The target is a toxin-antitoxin system HicB family antitoxin from Idiomarinaceae.

Target sequence: MSQKLLRHRGYQGTVEVDFDKSCLYGKVLFIKSLITYAGATPDELKASFEQEVDEYIADCEAFNVEPEKPFSGTFQIRCSAELHKELSSEALNAGVSFNKYVVALLEQGTREQ

Starting antibody Fv, numbered sequentially along each chain: VH: QVQLVQSGAEVKKPGASVKVSCKASGYISLSVSLHWVRQAPGQGLEWMGYIQPLDGGTKYAQNFQDRVTMTRDTSISTAYMELSRLRSDDTAVYYCARGGLIPGVDAFAYWGQGTTVTVSS VL: DIVMSQSPSSLSASVGDRVTITCKSSQSLYDSEYKINYLAWYQQKPGKSPKLLIYWASRHMSGVPDRFSGSGSGTDFTLTISSLQPEDFATYYCQQTYSGTTFGQGTKLEIK

Predicted structure:
């Protein structure tokens, strides 16, 4: 069963319990910046998360930097030479770019799960 | 937008203590250290230390190590700096200041309005 | 602790002048892994809180006029105002954030 994540303005965050302090806490996922939040109740936790994300975005504007996006859409894969050759040949046969062909296969594969 | 609002001016005698508050006008970020900086009349900026709101961890400048205590109460979005055994040369404006949520940037983009502390014999 | 030395301590200039303020650290502020110098510049007007102008030696905060520029690396850093305006008369501080934090002693920029 998937753990529920908090979501705000394209960012996701965890929900954890601190039994020693009787509170909830978490951190924003999939970015290098360490952004944490806490609350005594689920509603307070959600408000804290949303405020931390809003402050992060405001800080990025003040410091004249682009906010980190959790998912850029660009990543690197290493595979066998045989697979690389097969994908390249199949893209040529399909009349599309290598990137477009590989993306189509990945989209199909993630839908079939 | 979040603002840092400090407590009002204080007049103290030598040997007393002062406790200055710094309240975030919404929510105090748990991810960003809150710093204290003072400025004596006609003098430059002197860093005193910081507190991390998440766990209450502190680091103090060597000159203040034995006289300063920084605390926070996250439930009211407020940090405190207490300076004990006051001397006349502790007369200064005391600022709270916040760094940003940007990795590798530790400069202070947000400052409180300052709290004037006067120590007179 | 890293000692920060500013020069000059004070400076008189006229509107339209080019002004240069220097800041020297007792040890290098350069991080070779990230290729960043941990040096910031602040402006402070009488009775006001400091305002951050430049971080990482040369990066402008949002809304800082182009006439302000920061340069330098390692131990030697410069803040330049290319054409001084009436609102630029203030005290300027450098700050290192490489190891802990320390401020320079300040440079007071006065109208001639």
């Amino acid at each position: 069963m998937s753990q529920k994540l908090l979501r705000h303005r394209g960012y996701q965050g965890t929900v954890e319990v601190d039994f020693d302090k009787s509170c909830l806490y978490g951190k924003v996922l999939f970015i290098k910046s360490l952004i944490t939040y806490a609350g005594a109740t689920p509603d307070e936790l959600k408000a804290s998360f949303e405020q931390e994300v809003d402050e992060y975005i405001a800080d990025c504007e003040a410091f004249n930097v682009e906010p980190e996006k959790p998912f850029s859409g660009t990543f690197q894969i290493r595979c066998s030479a045989e697979l690389h050759k097969e994908l390249s040949s199949e893209a040529l046969n399909a009349g599309v770019s290598f990137n477009k062909y590989v993306v189509a296969l990945l989209e199909q594969g993630t839908r079939e799960q | 937008q979040v603002q840092l609002v400090q407590s009002g001016a204080e007049v103290k005698k030598p040997g007393a203590s002062v406790k200055v508050s710094c309240k975030a006008s919404g929510y105090i970020s748990l991810s960003v250290s809150l710093h204290w900086v003072r400025q004596a009349p006609g003098q430059g900026l002197e860093w005193m230390g910081y507190i991390q709101p998440l766990d209450g961890g502190t680091k103090y400048a060597q000159n203040f190590q034995d006289r300063v205590t920084m605390t926070r109460d996250t439930s009211i979005s407020t940090a405190y700096m207490e300076l004990s055994r006051l001397r006349s040369d502790d007369t200064a404006v005391y600022y709270c200041a916040r760094g940003g949520l940007i990795p590798g940037v530790d400069a202070f983009a947000y400052w409180g309005q300052g709290t004037t502390v006067t120590v007179s014999s | 602790d890293i000692v920060m030395s500013q020069s000059p301590s004070s400076l008189s200039a006229s509107v339209g002048d080019r002004v240069t303020i220097t800041c020297k650290s007792s040890q290098s502020l350069y991080d070779s892994e990230y290729k960043i110098n941990y040096l910031a510049w602040y402006q402070q007007k009488p009775g006001k809180s400091p305002k951050l102008l430049i971080y990482w030696a040369s990066r402008h905060m949002s809304g800082v006029p182009d006439r302000f520029s920061g340069s330098g690396s390692g131990t030697d850093f410069t803040l330049t105002i290319s054409s001084l305006q009436p609102e630029d008369f203030a005290t300027y501080y450098c700050q290192q954030t490489y190891s802990g934090t320390t401020f320079g002693q300040g440079t007071k920029l006065e109208i001639k």

All complexes here are modeled, and the binding outcomes drawn from them are predictions, not measurements.

## Trial 1: VH 100

VH p.Gly100Pro ranks better and becomes the baseline. This CDR-H3 glycine only grazes target Asp59 and Phe63, whereas proline rests against both. Its ring probably fills spare room beside the target helix and may stiffen the loop. Neighboring contacts shift too: VH Leu101 reaches target Glu52, and CDR-H1 trades some contacts for others.

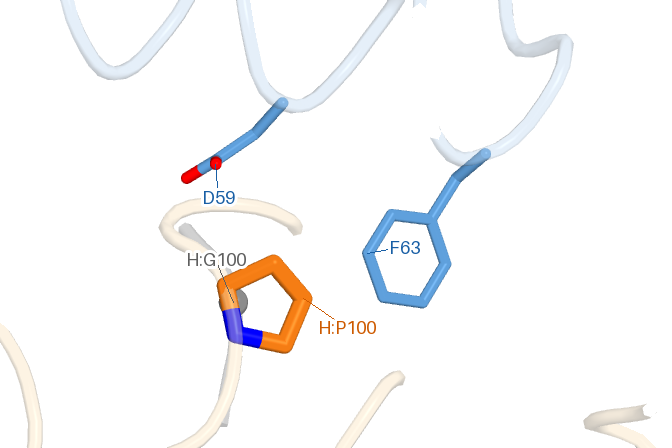
VH p.Gly100Pro, with the old residue in gray, the new in orange, and target Asp59 and Phe63 in blue. Each close-up shows one of several predicted models, with close polar atoms joined by dashes; the discussion ignores those that don't recur across predictions.

## Trial 2: VH 100 and VL 61

VH p.Pro100Lys / VL p.Met61Leu ranks far worse, so the baseline stays. VH Pro100 lies against target Asp59 and Phe63, and VL Met61, in CDR-L2, against target Ala62 and Phe63. The variant cannot be placed reliably on the target, leaving no new contacts to compare. A long, charged lysine may fit poorly where proline sits, but either change could be responsible.

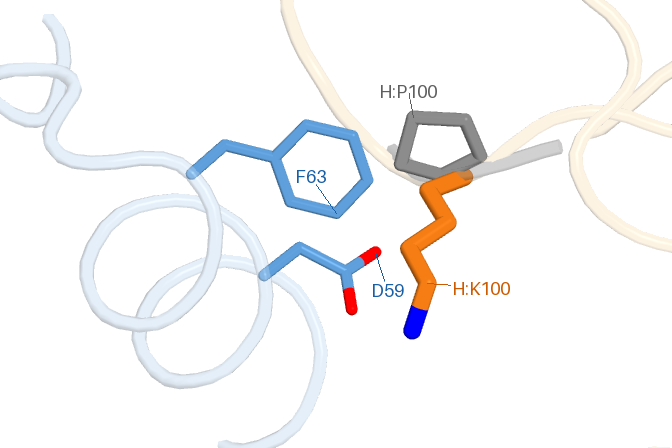
VH p.Pro100Lys, shown with target Asp59 and Phe63.

## Trial 3: VH 101

With VH p.Leu101Tyr, predicted binding is greatly reduced, and the change is dropped. In CDR-H3, leucine touches target Glu52, Glu55 and Tyr56 while its backbone hydrogen-bonds to target Asp59. Tyrosine keeps these contacts, reaches target Ile35 and bonds to target Glu52, which loses its bond to VH Ser29. The contacts do not readily explain so large a drop, though the ring may be too bulky.

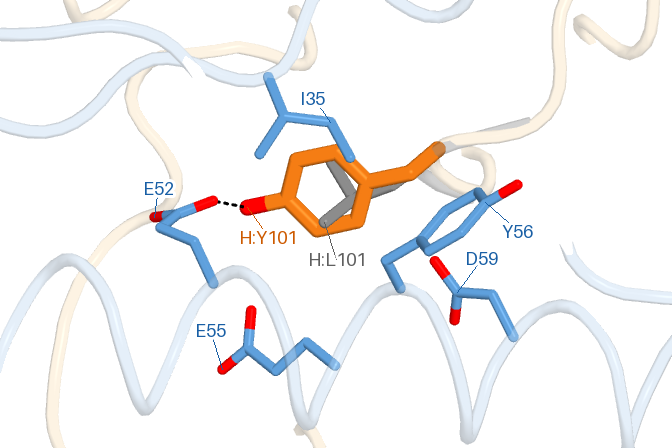
VH p.Leu101Tyr among target Ile35, Glu52, Glu55, Tyr56 and Asp59.

## Trial 4: VL 35

VL p.Lys35Gly leaves predicted binding essentially unchanged and is not kept. Neither residue at this CDR-L1 position makes lasting contact with the target, which probably explains the tolerance. Elsewhere, VL Arg59 gains a hydrogen bond to the backbone of target Asn64, without evident benefit.

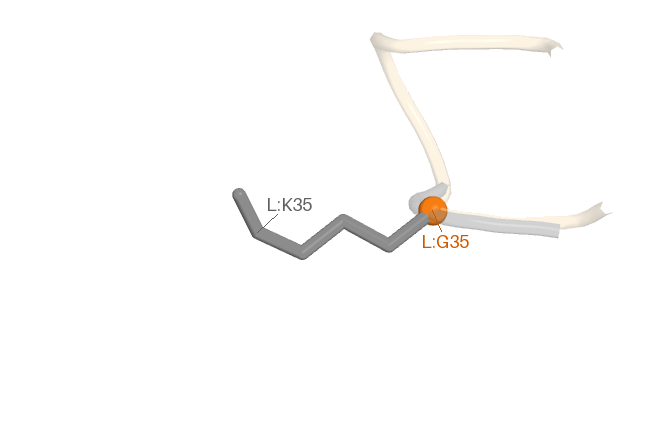
VL p.Lys35Gly, with no target residue near enough to draw.

## Trial 5: VL 62

VL p.Ser62Arg ranks about level with the baseline, so serine stays. Both residues touch target Ala62 from CDR-L2 and form a backbone-to-backbone hydrogen bond with it. Arginine also lies along target Glu61 and bonds to its backbone, a gain perhaps offset by the cost of ordering a flexible side chain.

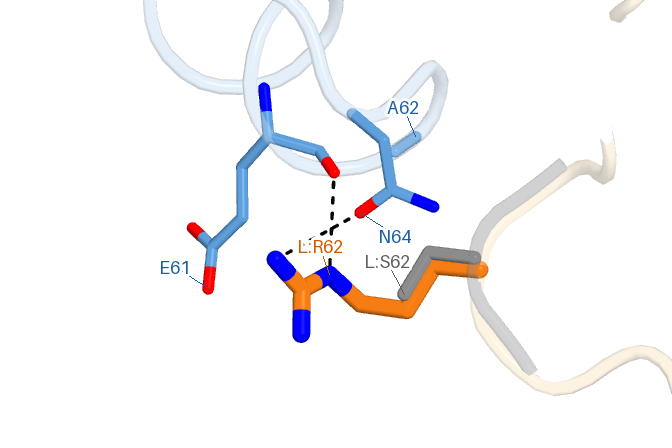
VL p.Ser62Arg beside target Glu61, Ala62 and Asn64.

## Trial 6: VH 102

The calculation strongly disfavors VH p.Ile102Asn, and isoleucine is retained. This CDR-H3 side chain sits snugly against target Asp59, Cys60 and Phe63. Asparagine only skims those residues and target Tyr56 and Val65, suggesting that a small polar amide cannot replace a hydrocarbon on this largely nonpolar patch.

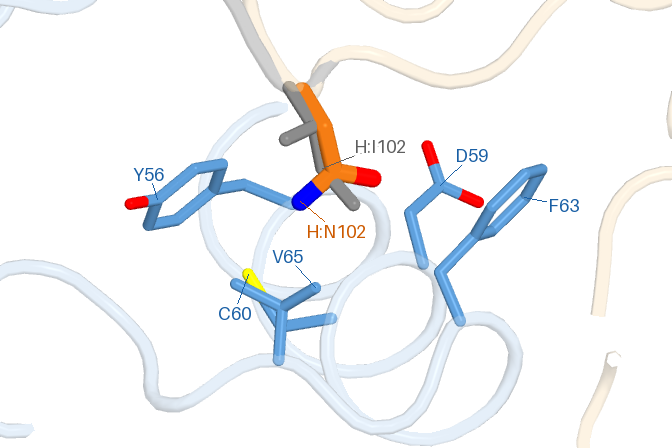
VH p.Ile102Asn with target Tyr56, Asp59, Cys60, Phe63 and Val65.

## Trial 7: VL 55

VL p.Tyr55Asn ranks worse and is set aside. The framework tyrosine both leans on target Phe63 and hydrogen-bonds to its backbone. Asparagine keeps the contact but loses the bond, probably because it is too short to reach.

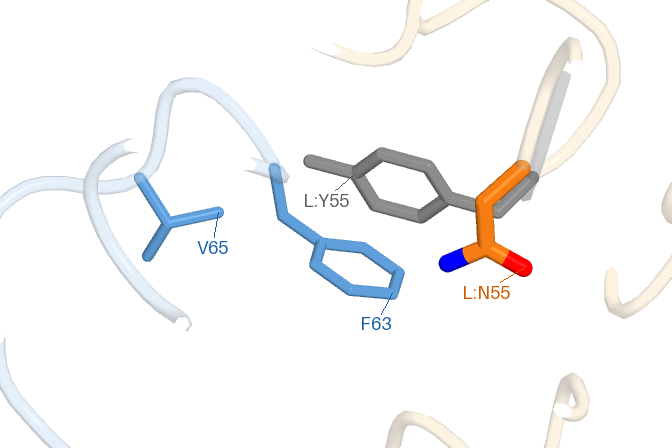
VL p.Tyr55Asn near target Phe63 and Val65.

## Trial 8: VH 103

Predicted binding is improved by VH p.Pro103His, which joins VH Pro100 in the baseline. Proline at this CDR-H3 position contacts only Ser33, in a target loop. Histidine adds contact with target Lys32 and a backbone hydrogen bond to target Ser33. Its longer reach and the backbone NH that proline lacks may both help, apparently outweighing contacts lost at VH Tyr27 and VL His60.

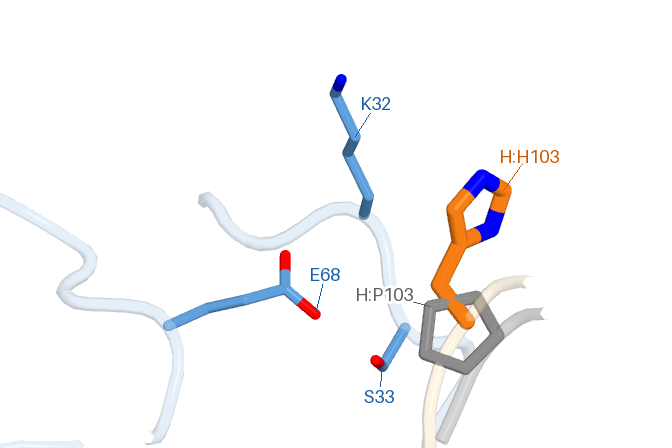
VH p.Pro103His with target Lys32, Ser33 and Glu68.

## Trial 9: VH 31

VH p.Ser31Leu ranks far worse than the new baseline and is discarded. The CDR-H1 serine hydrogen-bonds to target Glu52 and the backbone of target Thr36. Leucine exchanges these bonds for nonpolar contact with target Leu34 and Thr36. VH Leu30 also shifts from target Tyr37 to Thr36, and VH Arg98 loses its salt bridge to target Asp59, so the extra bulk may disturb the wider fit.

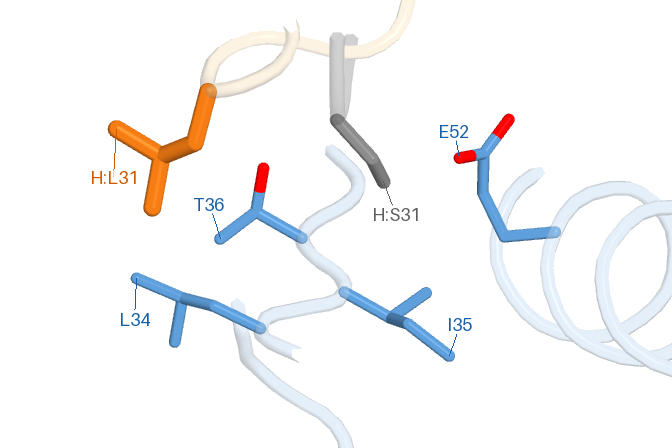
VH p.Ser31Leu beside target Leu34, Ile35, Thr36 and Glu52.

## Trial 10: VH 31 and 103

VH p.Ser31Trp / VH p.His103Gln sharply reduces predicted binding, and neither change is kept. Tryptophan meets target Leu34 and Thr36 and hydrogen-bonds to the latter, but serine's original bonds are gone. Glutamine preserves the interactions with target Ser33 while losing target Lys32. The salt bridge from VH Arg98 to target Asp59 breaks again, hinting at crowding at VH 31, although the two effects cannot be separated.

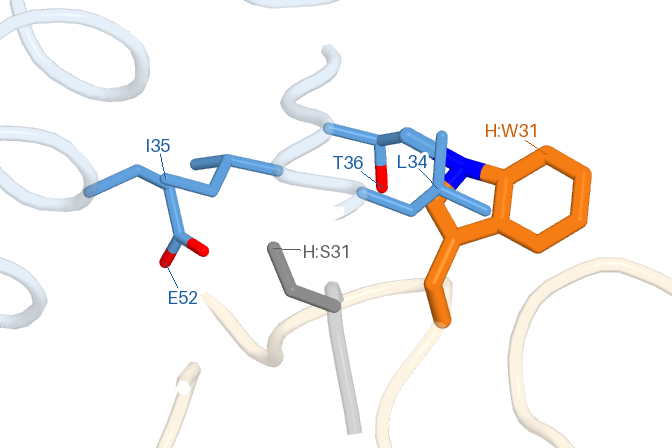
VH p.Ser31Trp with target Leu34, Ile35, Thr36 and Glu52.

## Trial 11: VH 31

VH p.Ser31Gly is roughly neutral in the calculation, and the baseline holds. Glycine gives up serine's bond to target Glu52 but bonds to target Thr36 through its own backbone. Nearby contacts rearrange, while the VH Arg98 salt bridges survive. Taken with leucine and tryptophan, this suggests that small size matters more here than the hydroxyl.

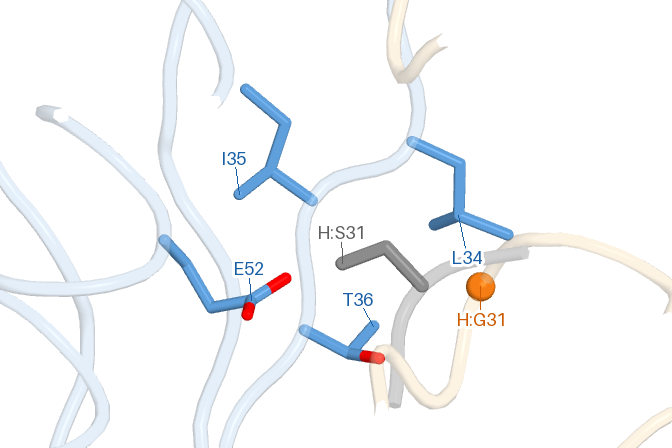
VH p.Ser31Gly near target Leu34, Ile35, Thr36 and Glu52.

## Trial 12: VH 101 and 109

VH p.Leu101Ile / VH p.Ala109Gly is favored by the calculation, and both CDR-H3 changes enter the baseline. Isoleucine swaps contact with target Glu52 for Ile35, plausibly a better nonpolar match, and keeps leucine's other interactions. Glycine loses most of alanine's contact with target Phe63, which VH Tyr110 now reaches. VL Arg59 and Ser62 gain hydrogen bonds to the target backbone at Asn64 and Ala62, respectively. Neither change is tested alone, so the credit belongs to the pair.

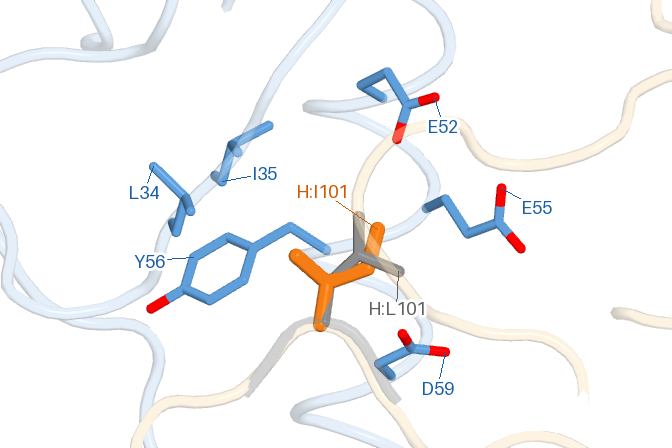
VH p.Leu101Ile among target Ile35, Glu52, Glu55, Tyr56 and Asp59.

## Trial 13: VH 27

After VH p.Tyr27Arg, predicted binding is about the same, so tyrosine remains. From CDR-H1, it hydrogen-bonds to target Ser48 and Glu52 and lies against target Gln51 and Glu52. Arginine instead runs along target Ser48 and Gln51, bonding to the latter through its own backbone, in what seems an even trade.

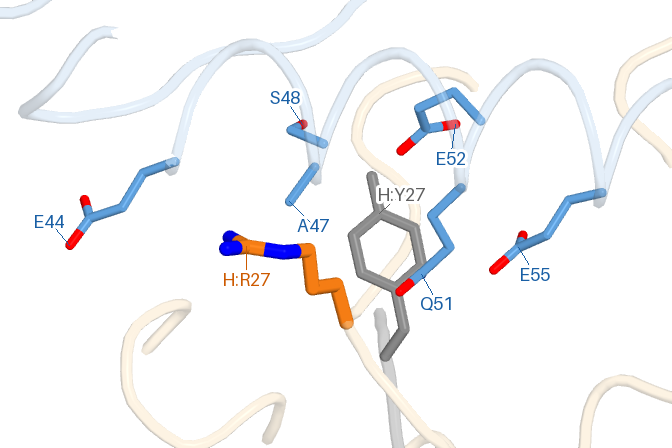
VH p.Tyr27Arg with target residues including Ser48, Gln51 and Glu52.

## Trial 14: VH 28

VH p.Ile28Phe ranks much like the baseline and is not adopted. Both residues at this CDR-H1 position merely brush target Glu52, so the aromatic ring apparently finds no new surface to cover.

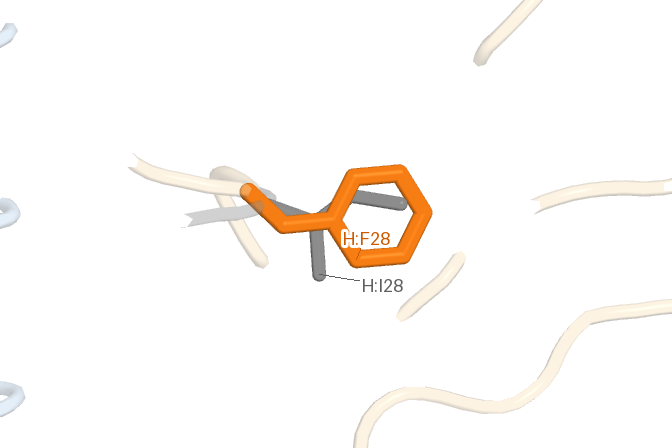
VH p.Ile28Phe, with no target residue within drawing range.

## Trial 15: VH 28

VH p.Ile28Leu makes little difference to predicted binding, and isoleucine stays. Leucine has the same glancing contact with target Glu52, consistent with a side chain that contributes little to the interface.

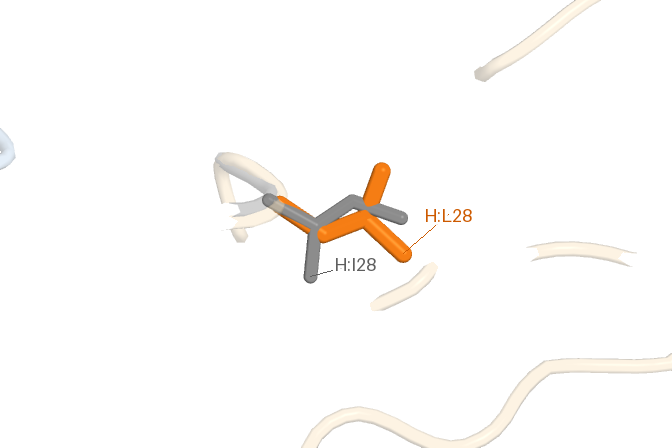
VH p.Ile28Leu, with the target too distant to be drawn.

## What the predictions favor

The best design comes from trial 12 and ranks far better than the start, with a confidently modeled interface. It carries VH p.Gly100Pro / p.Leu101Ile / p.Pro103His / p.Ala109Gly, all in CDR-H3.

Final sequence: VH: QVQLVQSGAEVKKPGASVKVSCKASGYISLSVSLHWVRQAPGQGLEWMGYIQPLDGGTKYAQNFQDRVTMTRDTSISTAYMELSRLRSDDTAVYYCARGPIIHGVDAFGYWGQGTTVTVSS VL: DIVMSQSPSSLSASVGDRVTITCKSSQSLYDSEYKINYLAWYQQKPGKSPKLLIYWASRHMSGVPDRFSGSGSGTDFTLTISSLQPEDFATYYCQQTYSGTTFGQGTKLEIK

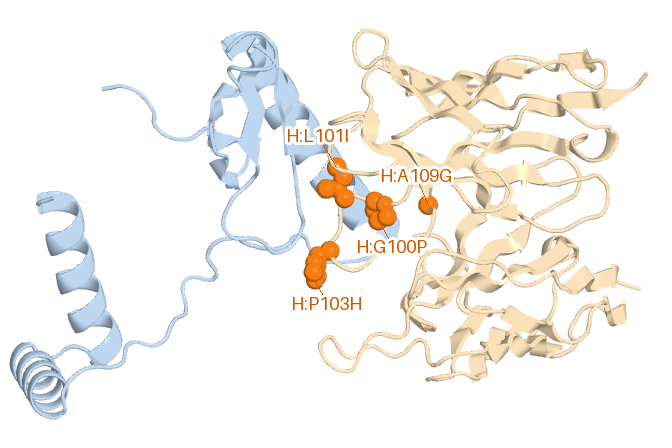
The whole final complex, with the target in pale blue, the binder in pale orange and the changed side chains as orange spheres.

The predictions favor a close, largely nonpolar fit around the target helix from Glu55 to Phe63. VH Pro100, Ile102, Val105 and Tyr110 surround target Phe63 together with VL Leu52, Tyr55 and Met61, while VH Arg98 pairs its positive charge with target Glu55 and Asp59. CDR-H1 adds hydrogen bonds to target Thr36 and Glu52, and VH His103 engages the target loop at Lys32 and Ser33.

The preferred side chains are proline at VH 100, an aliphatic residue at VH 101 (best as isoleucine paired with VH Gly109), a hydrophobic one at VH 102, histidine at VH 103, a small one at VH 31, and tyrosine at VL 55 to reach the target backbone. The changes tried at VH 27 and 28 and VL 35 and 62 offer little. The calculation argues against bulk at VH 31, tyrosine at VH 101, a short polar residue at VH 102 or VL 55, and VH Lys100 combined with VL Leu61.